Q: The target is a YCII-related domain-containing protein from Uliginosibacterium sp.

Target sequence: MKYYVIESHFEKPFETFGDIVPQHRAWLQAWYDKGVLLCSGPKSDKTGGMLVGRADDISAMQALIDGDPYHRNGLARYRIQEFDAVKKAAVLEAG

Starting minibinder: SIDLDKLTPEQRREFLAMPKGTRERLRKAFEEAKNNDPERFERHRNIYIDTLLEMFKDGGWDALF

Backbone model:
Amino acid sequence: MKYYVIESHFEKPFETFGDIVPQHRAWLQAWYDKGVLLCSGPKSDKTGGMLVGRADDISAMQALIDGDPYHRNGLARYRIQEFDAVKKAAVLEAG
Amino acid sequence: SIDLDKLTPEQRREFLAMPKGTRERLRKAFEEAKNNDPERFERHRNIYIDTLLEMFKDGGWDALF
Repeated sequence: MKYYVIESHFEKPFETFGDIVPQHRAWLQAWYDKGVLLCSGPKSDKTGGMLVGRADDISAMQALIDGDPYHRNGLARYRIQEFDAVKKAAVLEAG
Repeated sequence: SIDLDKLTPEQRREFLAMPKGTRERLRKAFEEAKNNDPERFERHRNIYIDTLLEMFKDGGWDALF
């Protein structure tokens, strides 16, 4: 099990996102339902968002990024960083 | 500029409840969205309008996430 920090950067003004916004939120929920996403939200500088996830390998996280409606429509670009969670809160030990 | 007569009654009520400065910024946002892609804006008009109305509320930035 590997952990991932995924940072996004918006490439377009948010006023233009339109109908992609509810699609993005549905995509987030699907990956939360799969247990892959742990948390996500806006960065404090409002340039994009941050997601934290976990999977057996990076291929699941690439599939997640490739399916993001923001990414697919050129509204955001992503950087991904894998790490080993050698220490983690007890709530993350479940499952 | 956005035509208030083309808002639903609920959208118009929500818009008019906002402070004047917020309404002006929101009108510019609607215009920008429409000018960016007029056909897509009209096809998804209610989604575009509802999303922007939500984003211009307190804490509304979170709606993008």

A: All structures and binding effects here are computed estimates, untested by experiment.

Q: Would mutating the binder's Leu52 to Tyr and Leu64 to Ser help or hurt the interaction?

A: Hurt, by prediction. Leu52 rested against the target's Glu15, while Leu64 touched its Phe10, Phe14 and Val21. The variant has no reliable placement. Small, polar serine may leave that greasy patch uncovered, though tyrosine's bulk could also matter. The starting design remains the template.

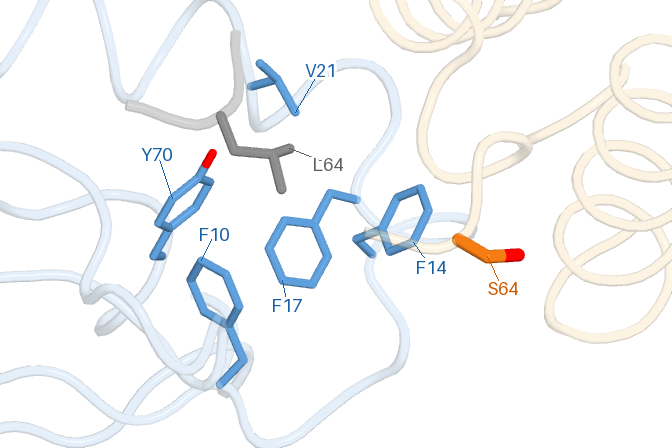
Leu64 to Ser overlaid on the template's pose near target Phe10, Phe14 and Val21, with the old side chain gray, the new orange and target residues blue. The close-ups each come from a single predicted structure, whose polar contacts are dashed; the text follows the consensus of the predictions, so the two can differ.

Q: Are Glu32 to Asp and Phe65 to Gln harmful or helpful?

A: Harmful, the predictions suggest. Aspartate keeps the negative charge that sat near the target's Glu15. Glutamine removes a ring that lay against target Phe10, Gly41, Pro42, Gly48 and Gly49. Glycines expose backbone that a flat ring can cover, which may explain why no convincing complex forms.

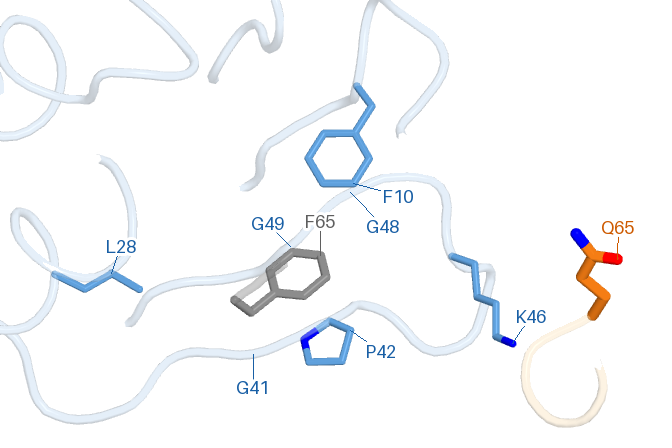
Phe65 to Gln overlaid on the template's pose near target Phe10, Pro42 and Gly49.

Q: Is a variant with Glu32 to Lys and Phe65 to His worth pursuing?

A: No, predicted binding is worse, and its placement is uncertain. Lysine should complement the target's Glu15, so suspicion falls on histidine, a smaller, more polar ring than phenylalanine.

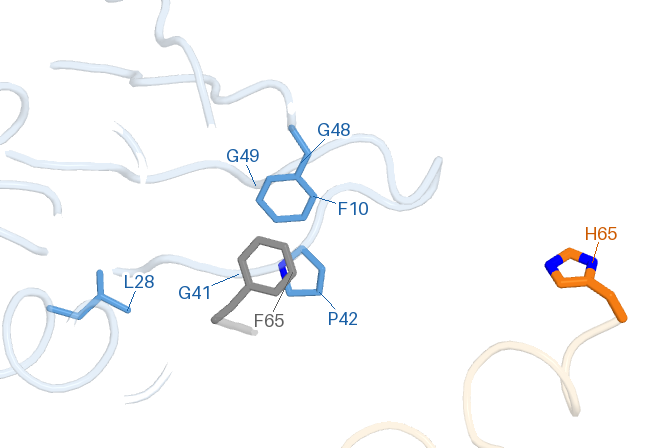
Phe65 to His overlaid on the template's pose near target Phe10, Gly41 and Pro42.

Q: Characterise the effect of Tyr48 to Phe with Thr51 to Arg, both in the third helix.

A: Strongly favourable: predicted binding improves greatly, making this the template. Without the hydroxyl, ring 48 touches the target's Thr16 as well as Gly18, while Arg51 keeps threonine's contact with target Val21. The binder's Arg40 gains hydrogen bonds to the backbone of target Thr16 and Phe17, although Leu64 leaves Val21. The helix may sit more snugly, but neither mutation can be credited alone.

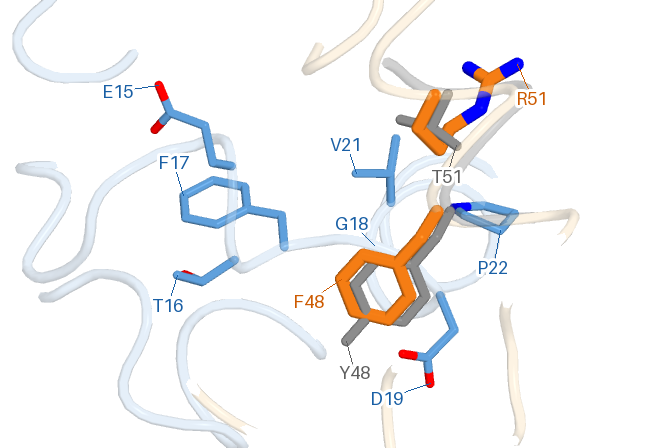
Tyr48 to Phe and Thr51 to Arg beside target Thr16, Gly18 and Val21.

Q: Would you expect Arg51 to Leu and Phe65 to Tyr to loosen the binder's hold?

A: No, they tighten the modelled hold, and both carry forward. Leucine offers the target's Val21 a nonpolar partner. Tyr65, at the binder's tip, keeps most of the ring contacts, trades target Gly48 for Leu28 and hydrogen bonds to the backbone of Gly49. Either change could contribute.

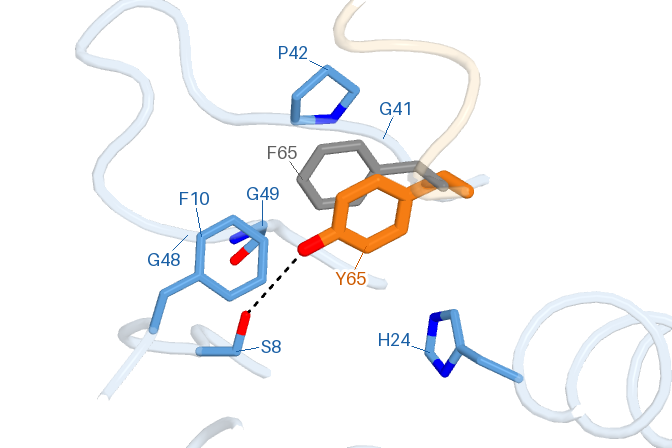
Phe65 to Tyr among target Ser8, Phe10, Pro42 and Gly49.

Q: Would Ala33 to Leu and Leu64 to Tyr help or hurt?

A: Hurt badly, in the predictions, leaving no dependable binding arrangement. Ala33 only grazed the target's Glu15. Leu64 touched target Phe10 and made a backbone hydrogen bond with Tyr70. Both replacements are larger, so crowding is plausible at either site.

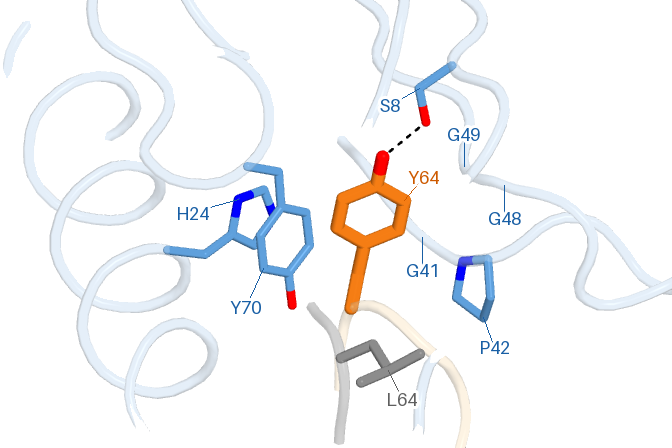
Leu64 to Tyr, shown with target His24, Pro42 and Tyr70.

Q: Are Ile47 to Val and Ala63 to Ile harmful or helpful?

A: Neither, apparently: predicted binding is similar and the template stays. The shorter Val47 still reaches the target's Asp19 and Pro22. Position 63 keeps its hydrogen bond with target Arg25, a backbone link that needs no particular side chain.

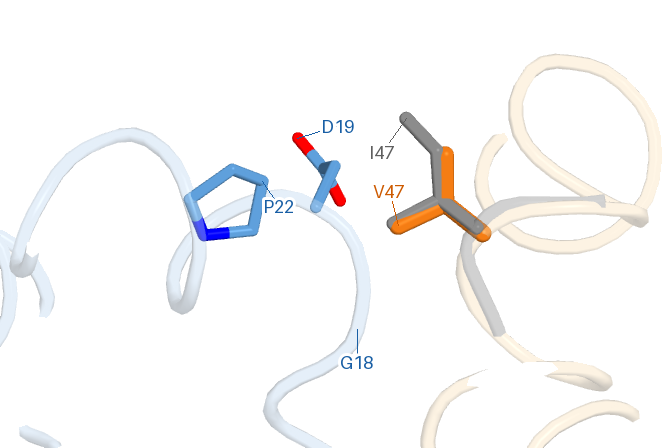
Ile47 to Val beside target Asp19 and Pro22.

Q: Is Trp61 to Leu with Tyr65 to Phe worth pursuing?

A: Not for predicted binding, which is about unchanged, so neither is kept. Leu61, in the fourth helix, loses the target's Phe10 but retains Phe14, Pro42 and Lys46. Phe65 gives up target Leu28 and the hydrogen bond to Gly49, while Leu64 gains target Phe17. Perhaps enough nonpolar coverage survives.

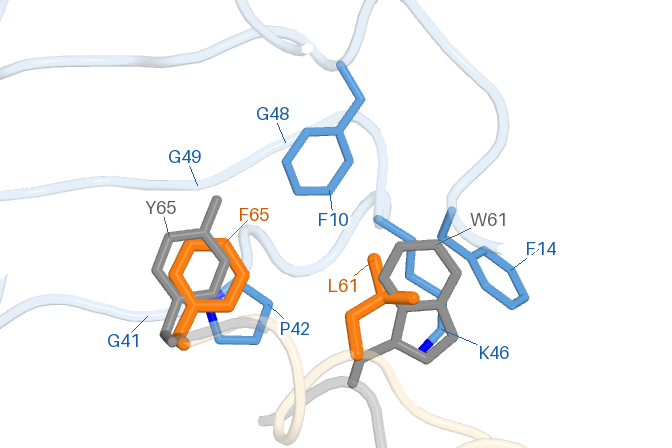
Trp61 to Leu and Tyr65 to Phe near target Phe10, Phe14 and Pro42.

Q: Characterise the effect of Arg40 to Leu with Leu51 to Ile.

A: Very unfavourable: predicted binding suffers sharply, with no trustworthy complex. Arg40 formed a salt bridge with the target's Asp19 and hydrogen bonds to the backbone of Thr16 and Phe17. Leucine can do neither. That seems more disruptive than reshaping the side chain facing target Val21, though the effects are not separated.

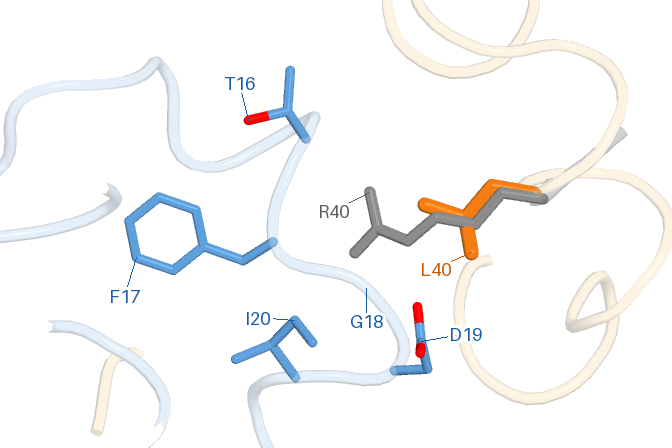
Arg40 to Leu overlaid on the template's pose near target Thr16, Phe17 and Asp19.

Q: Would you expect Arg40 to Glu and Tyr65 to Phe to loosen the hold?

A: Yes, greatly, and the modelled placement becomes unreliable. Phe65 was tolerated earlier, which points toward Glu40. It would face the target's Asp19 with a like charge and cannot donate arginine's hydrogen bonds.

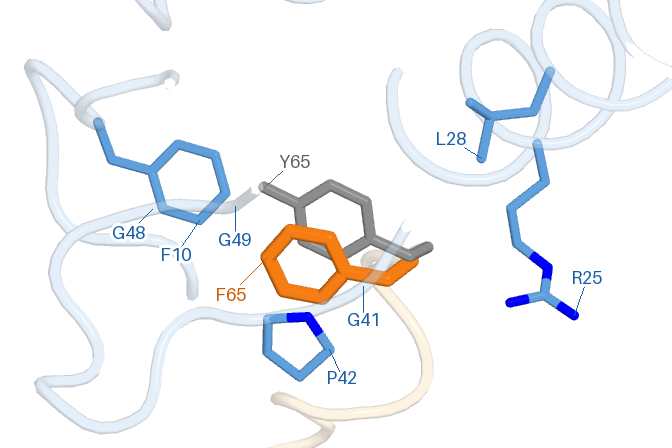
Tyr65 to Phe, shown with target Phe10, Leu28 and Gly49.

Q: Would Arg40 to Asn and Leu52 to Tyr help or hurt?

A: Hurt considerably, by prediction, with no credible docking. Asparagine can donate hydrogen bonds but probably lacks arginine's reach, and has no charge for the target's Asp19. Tyrosine may also crowd target Phe14 and Glu15, where Leu52 sat; it appeared in the first trial's weaker variant too.

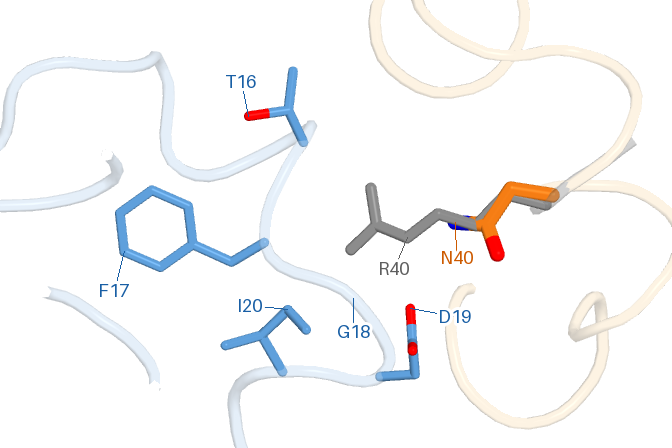
Arg40 to Asn overlaid on the template's pose near target Thr16, Phe17 and Asp19.

Q: Are Asn36 to Tyr and Met55 to Tyr harmful or helpful?

A: Harmful, judging by the computed result. Position 36 still touches the target's Thr16 and position 55 its Phe14. The binder's Glu54 even gains a salt bridge with target Arg25, so the contacts do not explain the decline.

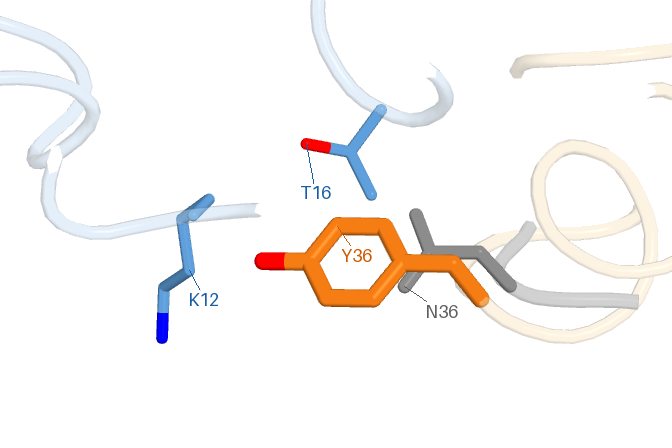
Asn36 to Tyr beside target Lys12 and Thr16.

Q: Is Met55 to Ile with Phe56 to Leu worth pursuing?

A: No, it is predicted to bind far worse. Both third-helix positions touch the target's Phe14 before and after, so the cause is unclear. Possibly a flexible methionine and an aromatic neighbour fit that ring better than two branched side chains.

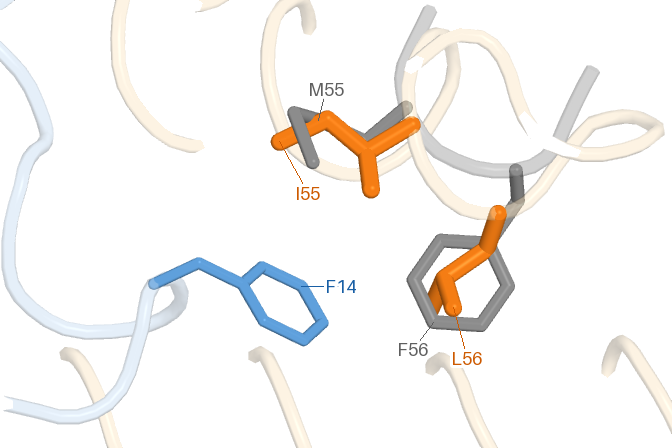
Met55 to Ile and Phe56 to Leu around target Phe14.

Q: Characterise the effect of Glu32 to Lys with Leu52 to Ile.

A: Favourable: predicted binding improves, and this becomes the template. In the second helix, Lys32 replaces a like-charge pairing with a salt bridge to the target's Glu15 and also touches Pro13. Ile52 keeps target Glu15 but loses Phe14, while Phe48 and Leu64 both gain target Phe17. The charge reversal is an attractive explanation, though not isolated. It also suggests that His65 was the problem when Lys32 first appeared.

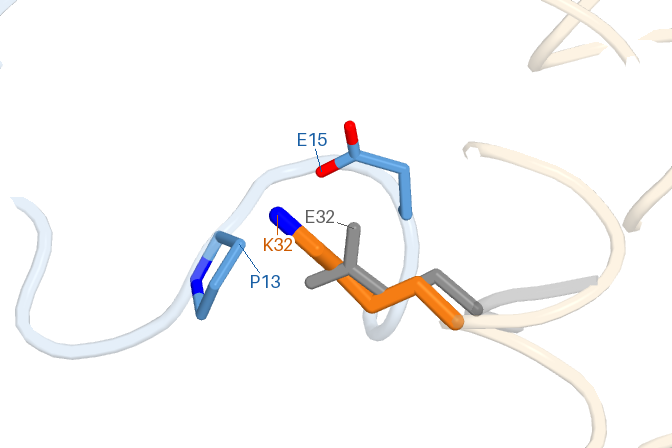
Glu32 to Lys beside target Pro13 and Glu15.

Q: Would you expect Met55 to Asp and Ala63 to Leu to loosen the hold?

A: Yes, the predicted hold loosens greatly. Leu63 preserves the backbone bond with the target's Arg25, and isoleucine was tolerated there. Asp55 is the likelier cause, setting a charge against the target's nonpolar Phe14. Contacts also shift elsewhere, with Ile47 losing target Pro22 and Phe48 losing Phe17.

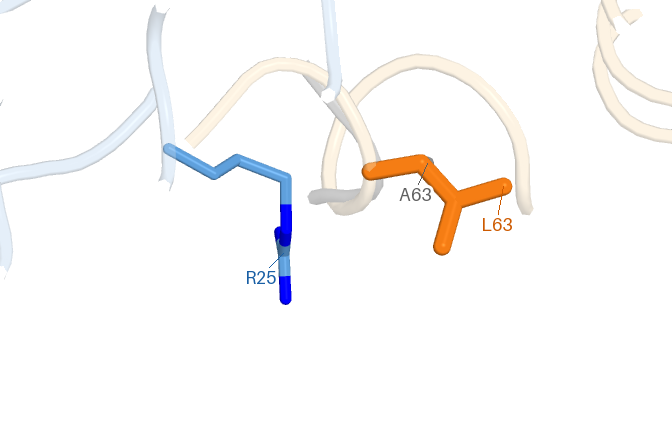
Ala63 to Leu beside target Arg25.

Q: Would Asn36 to His and Leu64 to Val help or hurt?

A: Hurt, according to the predictions. His36 still touches the target's Thr16. Val64 keeps target Phe17 and the backbone bond with Tyr70 but no longer reaches Phe10, and Tyr65 loses target Leu28. Valine may be too short, though histidine could contribute.

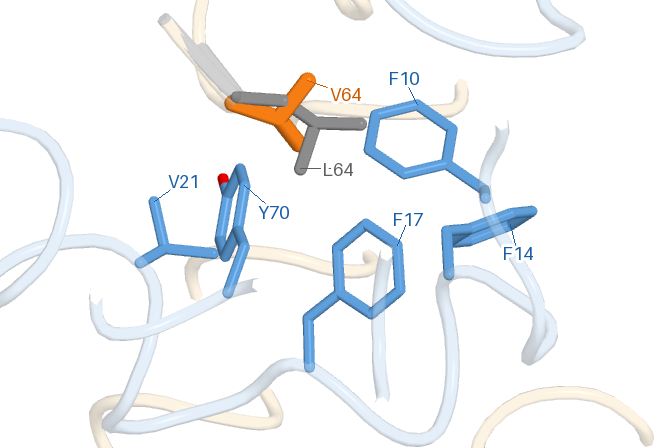
Leu64 to Val near target Phe10, Phe17 and Tyr70.

Q: Are Phe48 to Val and Trp61 to Pro harmful or helpful?

A: Very harmful, by prediction, with no reliable fit. Phe48 covered the target's Thr16, Phe17 and Gly18, while Trp61 spanned its Phe10, Phe14, Pro42 and Lys46. Both replacements offer much less surface, and proline may distort the fourth helix.

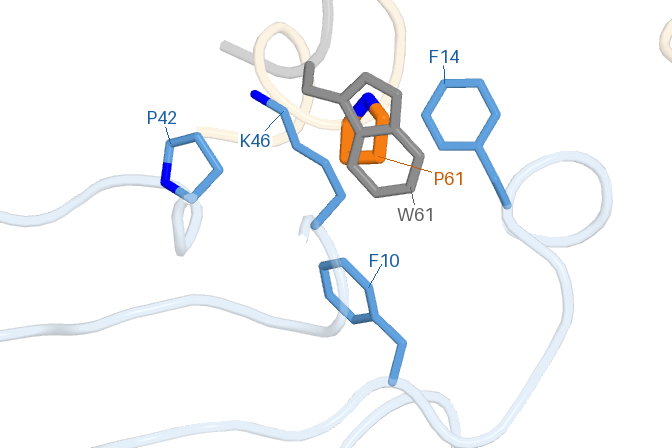
Trp61 to Pro, shown with target Phe10, Phe14, Pro42 and Lys46.

Q: Is Phe48 to Leu with Phe56 to Arg worth pursuing?

A: No, predicted binding is much worse, and the variant cannot be placed with confidence. Leucine lacks the flat face that lay over the target's Gly18, and arginine brings charge to the nonpolar contact with target Phe14. Either could be responsible.

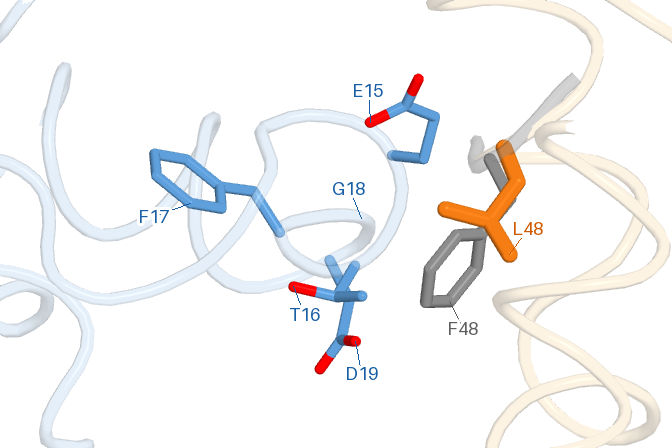
Phe48 to Leu overlaid on the template's pose near target Thr16, Phe17 and Gly18.

Q: Which design is best overall?

A: The template carrying Glu32 to Lys, Tyr48 to Phe, Thr51 to Leu, Leu52 to Ile and Phe65 to Tyr. It is predicted to bind far better than the starting design, with a confidently modelled interface.

Final sequence: SIDLDKLTPEQRREFLAMPKGTRERLRKAFEKAKNNDPERFERHRNIFIDLILEMFKDGGWDALY

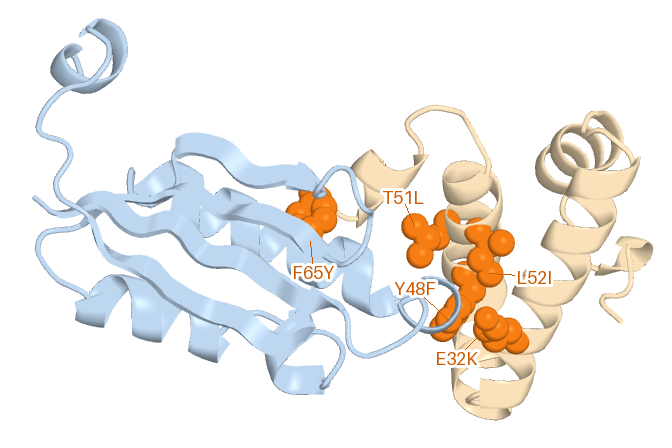
The whole final complex, with the target pale blue, the binder pale orange and side chains that differ from the start as orange spheres.

Q: What does this target want from a binder?

A: The predictions favour positive charges facing its acidic residues: Lys32 for target Glu15, and Arg40 for target Asp19 and the nearby backbone. They also favour broad nonpolar coverage, with Phe48 over target Thr16 to Gly18, Leu51 on Val21, Met55 and Phe56 around Phe14, and Leu64 against Phe10 and Phe17. Position 65 suits phenylalanine or tyrosine against target Phe10, Gly41 and Pro42; in the final model, tyrosine adds hydrogen bonds to target Ser8 and Gly49. Positions 47 and 63 appear tolerant, and 61 accepts tryptophan or leucine.

The predictions discourage replacing Arg40, shrinking ring 48, putting charge beside target Phe14, tyrosine at 52, proline at 61, resizing Leu64, and glutamine or histidine at 65. Because mutations came in pairs, each individual preference remains an inference.